Side-chain changes in a minibinder against a Hoeflea olei surface antigen domain

The starting design was a 77-residue helical minibinder, modelled against a surface antigen domain-containing protein from Hoeflea olei. All structures and effects of sequence changes were inferred by computation, not measured.

Target sequence: MSALTIDDSTTGAITPLSADSEIQSDSTVIRDLVGALGQAGMAEPQPWSNTLTGSAGVIGGVTAVADGARACRQFRTTRHSYDGVGMFEGRVCQRPDGGWDLLNFDRIGA

Starting binder sequence: SEELERVRAALAVAYYLILEEGKSYEEAAEKVVEAVKDLEKAERILRGYKRHWEKNGQTEFAEFIQYIIEKYREARA

This is the structural model for those sequences.
Amino acid sequence: MSALTIDDSTTGAITPLSADSEIQSDSTVIRDLVGALGQAGMAEPQPWSNTLTGSAGVIGGVTAVADGARACRQFRTTRHSYDGVGMFEGRVCQRPDGGWDLLNFDRIGA
Amino acid sequence: SEELERVRAALAVAYYLILEEGKSYEEAAEKVVEAVKDLEKAERILRGYKRHWEKNGQTEFAEFIQYIIEKYREARA
Repeated sequence: MSALTIDDSTTGAITPLSADSEIQSDSTVIRDLVGALGQAGMAEPQPWSNTLTGSAGVIGGVTAVADGARACRQFRTTRHSYDGVGMFEGRVCQRPDGGWDLLNFDRIGA
Repeated sequence: SEELERVRAALAVAYYLILEEGKSYEEAAEKVVEAVKDLEKAERILRGYKRHWEKNGQTEFAEFIQYIIEKYREARA
């Protein structure tokens, strides 16, 4: 149906995810986990995995921060995938509807 | 497989111990050895990680995998 199936910009690409797409997918798992933590959970390392990407890691160093009226959480996580191992940091902030926005997700040391 | 998931989770804990808490390879590797149930399958999975990481220039992390494999040999001797 689509005439552009040769170009990977078409809808025909089923695999593989790019490294950026895998990190983006992992970041959504991490955002949701960090946002859902209670106070006790923020004090403990939090393992995570993403079966879609084959990635896993441990979130630690979650601290509550205020950004004006917004409730935010700063975090760090290790992450390994088949491509390698690294550490990332980020911040999530709560929206008025109760969901969470991921403001950044950056490799540490880059 | 269930063993892949165990290895994946155990590696996550191990690298957290190394990178975030500054623990030794010995302490981190013990967590991996404790977590796996099928040592032969776990070793094959670990060698897969090592191969991929060496290909991608992640030599120091691949060295940790080799350390874990040697730890398995010690545990079985």

The binder lay across the target's beta strands. Its first helix, from Arg8 to Glu20, covered target residues Gly54 to Val58 and reached Arg76, Thr78, His80, Val85 and Met87. Its third helix presented Tyr49, His52, Trp53 and Asn56 to the target's turn from His80 to Val85, with Gln58 in a loop and Phe61 in the fourth helix alongside. Each variant carried one binder substitution and was compared with the current lead, initially the starting design.

1. Tyr49Gln was expected to reduce affinity sharply. In the third helix, Tyr49 had rested against the target's His80 and Tyr82, whereas the variant could not be placed reliably. Glutamine probably lacked the broad, flat surface that suits those two rings.

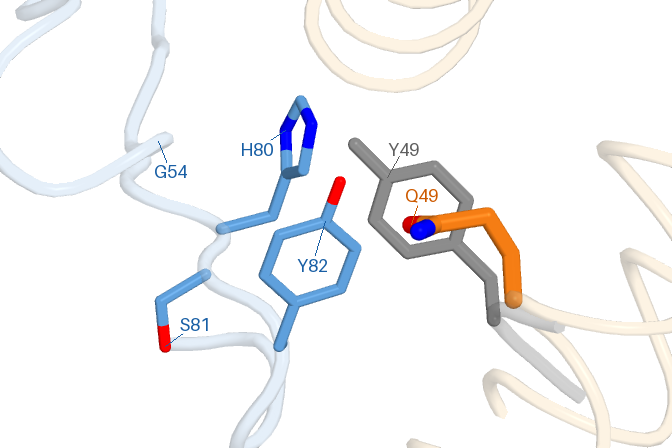
Tyr49Gln laid onto the earlier pose near target His80 and Tyr82, with the old side chain gray, the new one orange and target residues blue. In every panel, a dashed line is a polar contact in that particular model; the text counts only contacts that most of the models share.

2. With Trp53Tyr, predicted affinity fell steeply. The third-helix tryptophan had hydrogen-bonded to the target backbone at Ser81 and Tyr82 and covered Asp83, Gly84 and Val85. Tyrosine kept the Ser81 bond and Gly84 contact and added a bond to His80, but lost the rest. The binder's Arg8 also lost its bond to target Gly54. A single ring apparently could not fill the indole's place.

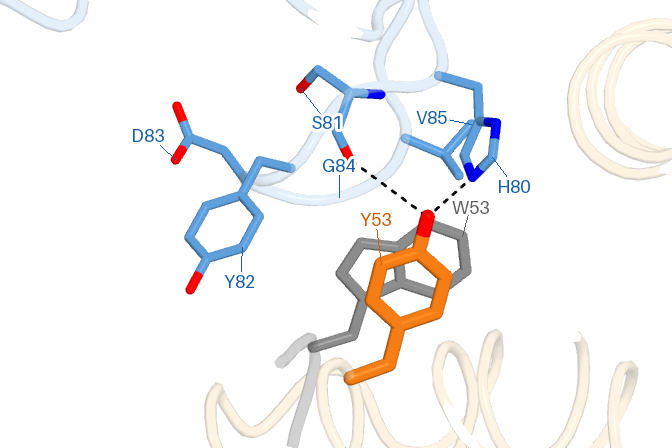
Trp53Tyr beside target residues His80 to Val85.

3. A large loss of affinity was expected from Ala12Lys. Ala12, in the first helix, had sat against the target's Ala56 and Gly57, and with lysine no dependable pose emerged. Such small residues let a helix approach a strand closely, likely leaving no room for a long, charged chain.

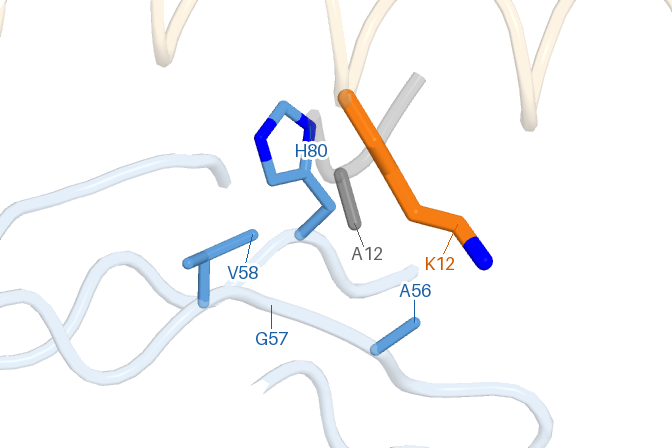
Ala12Lys near target Ala56, Gly57, Val58 and His80.

4. Phe61Met was expected to reduce affinity. Both side chains touched the target's Val85 from the fourth helix, so the contacts did not explain the loss. A rigid ring may have supported this edge of the interface better than flexible methionine.

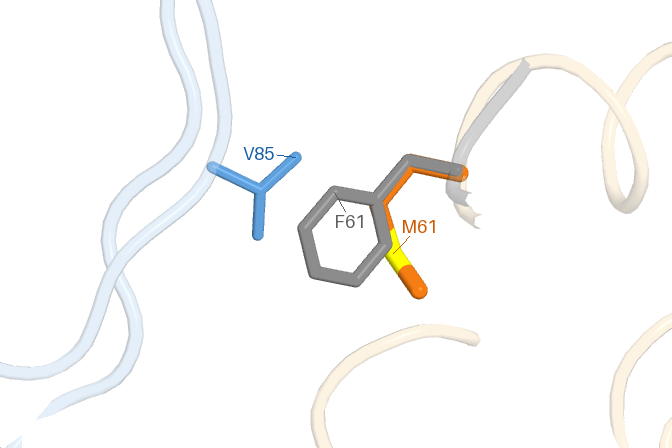
Phe61Met beside target Val85, with the old binder laid onto the new pose.

5. Arg8Tyr lowered the expected affinity greatly. Arginine had lain on the target's Gly54 and Ala56 and hydrogen-bonded to the Gly54 backbone. Tyrosine kept the packing without that bond, while its own backbone bonded to target His80. Farther along the first helix, Leu19 lost the target's Thr78 and Met87, suggesting that the stiff ring disturbed how the helix sat.

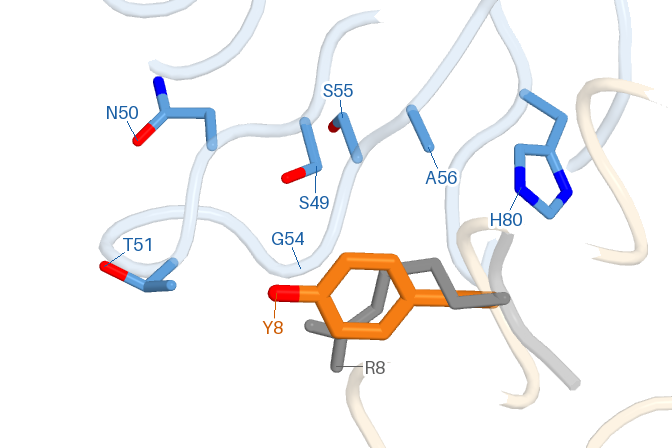
Arg8Tyr near target Thr51, Gly54, Ala56 and His80.

6. For Leu11Arg, the prediction was a severe drop in affinity. Leu11 had packed from the first helix onto the target's His80, and the variant had no trustworthy placement. A long, charged group was probably hard to accommodate where a compact nonpolar one had met the ring.

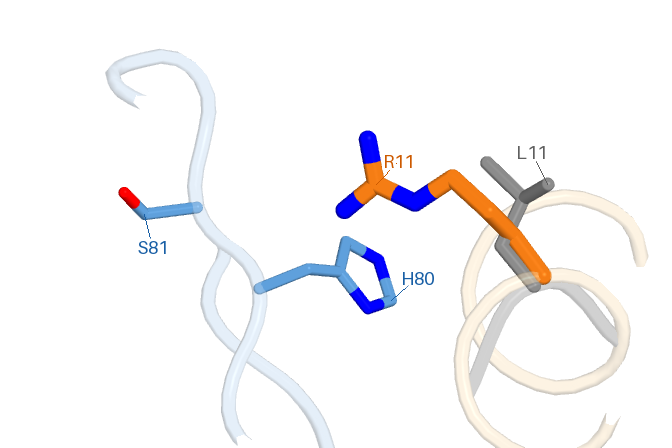
Leu11Arg laid onto the earlier pose near target His80 and Ser81.

7. Phe61Tyr was expected to enhance affinity, and this variant became the current lead. Tyrosine kept the aromatic ring and its contact with the target's Val85. No new hydrogen bond to the target appeared, so the contacts left the hydroxyl's benefit unexplained.

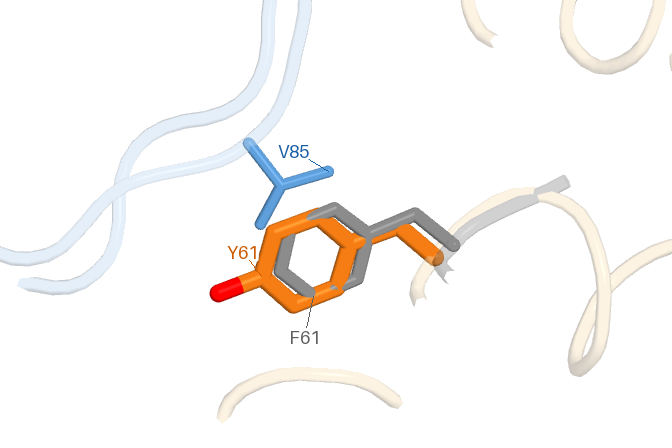
Phe61Tyr beside target Val85.

8. Tyr15Phe raised the predicted affinity and joined Tyr61 in the current lead. In the first helix, Tyr15 had touched the target's Val85, while phenylalanine met both Val85 and His80. The binder's Trp53 lost its contact with target Asp83. Removing a hydroxyl that had no bonding partner on the target may have let the ring settle more snugly.

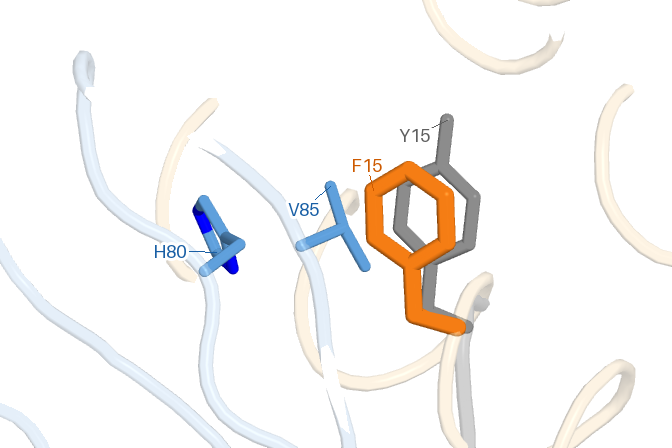
Tyr15Phe beside target His80 and Val85.

9. Phe15Glu was expected to reduce affinity drastically. The ring that had met the target's His80 and Val85 was gone, and the binder's position became uncertain. Glutamate offered less nonpolar surface and probably paid a cost for bringing its charge into this patch.

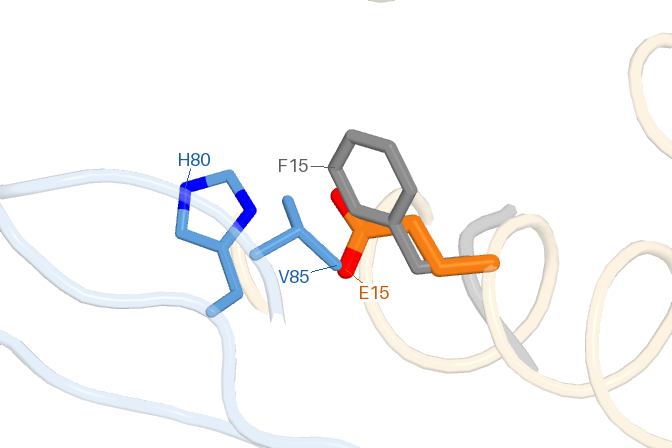
Phe15Glu near target His80 and Val85.

10. Expected affinity dropped far below that of the current lead with Trp53Thr. In the lead, tryptophan covered the target's His80, Gly84 and Val85 and bonded to the backbone of Ser81 and Tyr82. Threonine made no consistent contact with the target, presumably being too short to reach the turn.

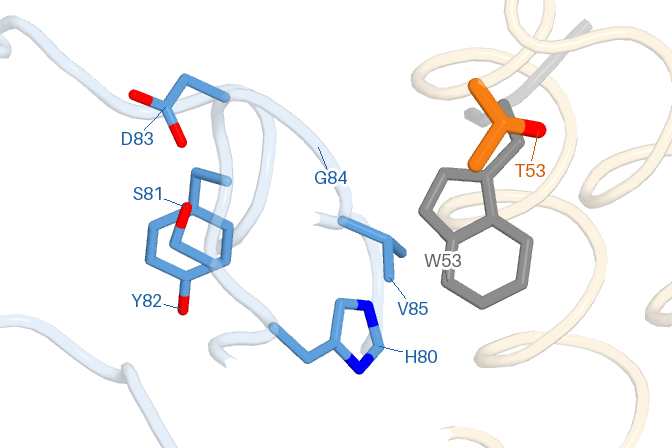
Trp53Thr near target residues His80 to Val85.

11. Asn56His left predicted affinity essentially unchanged and was not kept. Asparagine, in the third helix, had hydrogen-bonded to the backbone of the target's Asp83, whereas histidine simply leaned against that residue. The bond therefore seemed replaceable by packing.

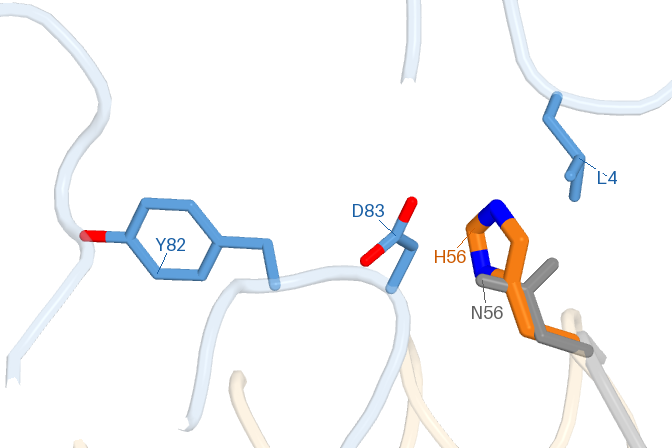
Asn56His near target Leu4, Tyr82 and Asp83.

12. Little change in affinity was expected from His52Arg, so the current lead stood. Both side chains lay against the target's Tyr82, plausibly because arginine's flat guanidinium can rest on a ring much as histidine can. Elsewhere, the binder's Arg8 gained a hydrogen bond to Tyr82 and its Trp53 regained target Asp83, without a net benefit.

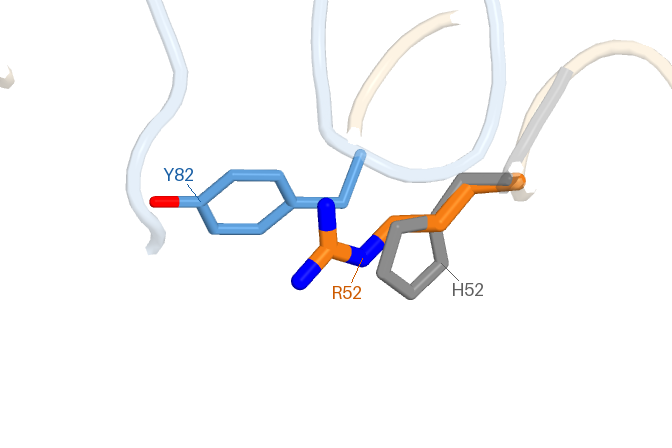
His52Arg beside target Tyr82.

13. Ala12Asn was expected to reduce affinity considerably. Asparagine kept alanine's contacts with the target's Ala56 and Gly57, reached Val58 and His80, and hydrogen-bonded to His80 and the Gly57 backbone. However, the binder shifted on the target. As with lysine, the larger side chain probably did not fit the original arrangement, and extra contacts did not compensate.

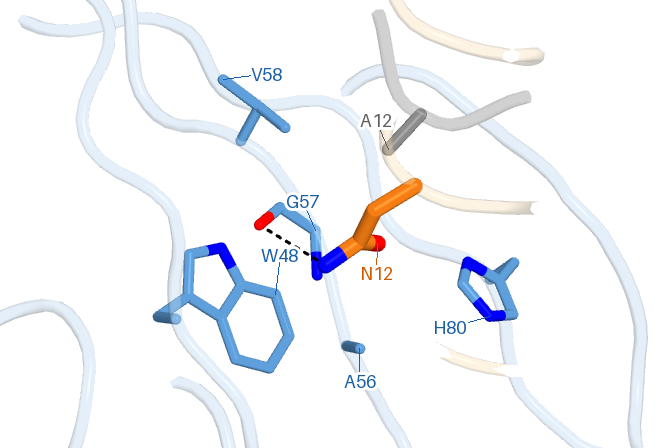
Ala12Asn near target Ala56, Gly57, Val58 and His80.

14. Tyr16Arg weakened the predicted binding. Arginine retained tyrosine's contacts with the target's Pro45 and Val58, but Glu20, one turn along the first helix, lost its salt bridge to target Arg76. The new positive charge may have competed for Glu20, or suited the nonpolar patch less well than a ring.

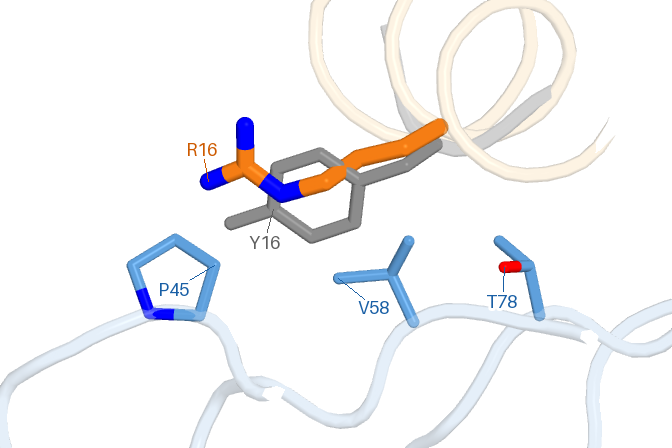
Tyr16Arg near target Pro45, Val58 and Thr78.

15. From Trp53His, a major reduction in affinity was expected. Tryptophan had both covered the target's turn and bonded to its backbone, while the histidine variant found no convincing pose. Histidine also offers a ring NH, so this result, with those for tyrosine and threonine, suggested that the indole's size and shape mattered.

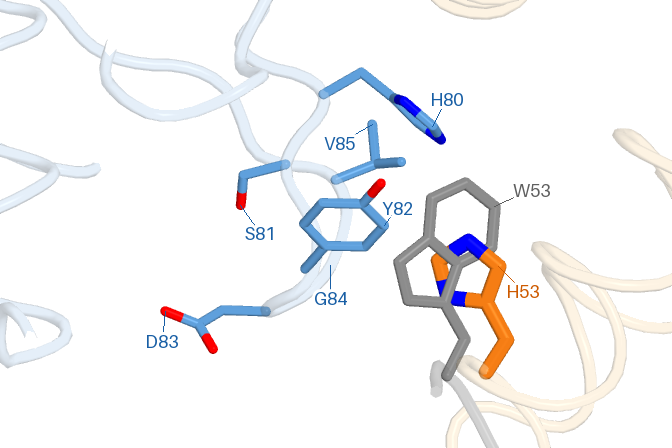
Trp53His near target residues His80 to Val85.

16. Arg8Leu was expected to leave affinity about the same and was not adopted. Leucine gave up the hydrogen bonds to the target's Gly54 and His80 but packed against Ser49, Thr51, Gly54 to Ala56, and His80. The binder's Tyr49 picked up a bond to the Gly54 backbone, while its Gln58 lost one to the backbone of target Val85. These exchanges may have balanced out, so arginine itself appeared dispensable.

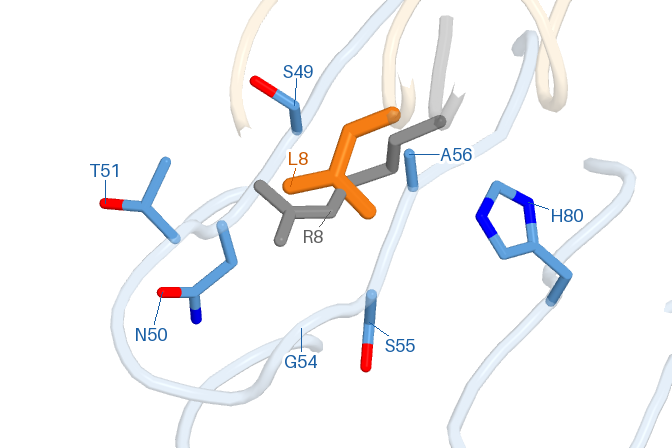
Arg8Leu near target Ser49, Thr51, Gly54 to Ala56, and His80.

The best design overall was variant 8, carrying Tyr15Phe/Phe61Tyr. It was expected to bind more tightly than the starting design, and its interface was predicted with confidence.

Final binder sequence: SEELERVRAALAVAFYLILEEGKSYEEAAEKVVEAVKDLEKAERILRGYKRHWEKNGQTEYAEFIQYIIEKYREARA

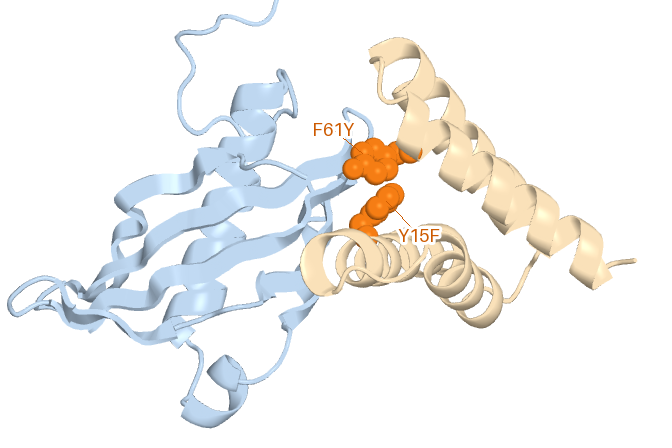
The final complex, with the target pale blue, the binder pale orange and the changed side chains, Phe15 and Tyr61, as orange spheres.

For this target, the predictions favored a binder that surrounds His80 and Val85 with aromatic and nonpolar side chains. On the binder, that meant Leu11, Phe15 and Tyr49 against the target's His80, and Trp53 covering the turn and bonding to its backbone. Near target Val85, phenylalanine was preferred at binder position 15 and tyrosine at 61. Position 12 needed to stay as small as alanine opposite target Ala56 and Gly57, and tyrosine at 16 suited target Pro45 and Val58. The binder's Leu19 and Glu20 also met the target but were never varied.

The edges were more forgiving, accepting arginine or leucine at binder position 8, histidine or arginine at 52, and asparagine or histidine at 56. The predictions argued against the charged residues tried at 11, 12, 15 and 16, against tyrosine at 8, against giving up the rings at 49 and 61, and against every smaller replacement tried for Trp53.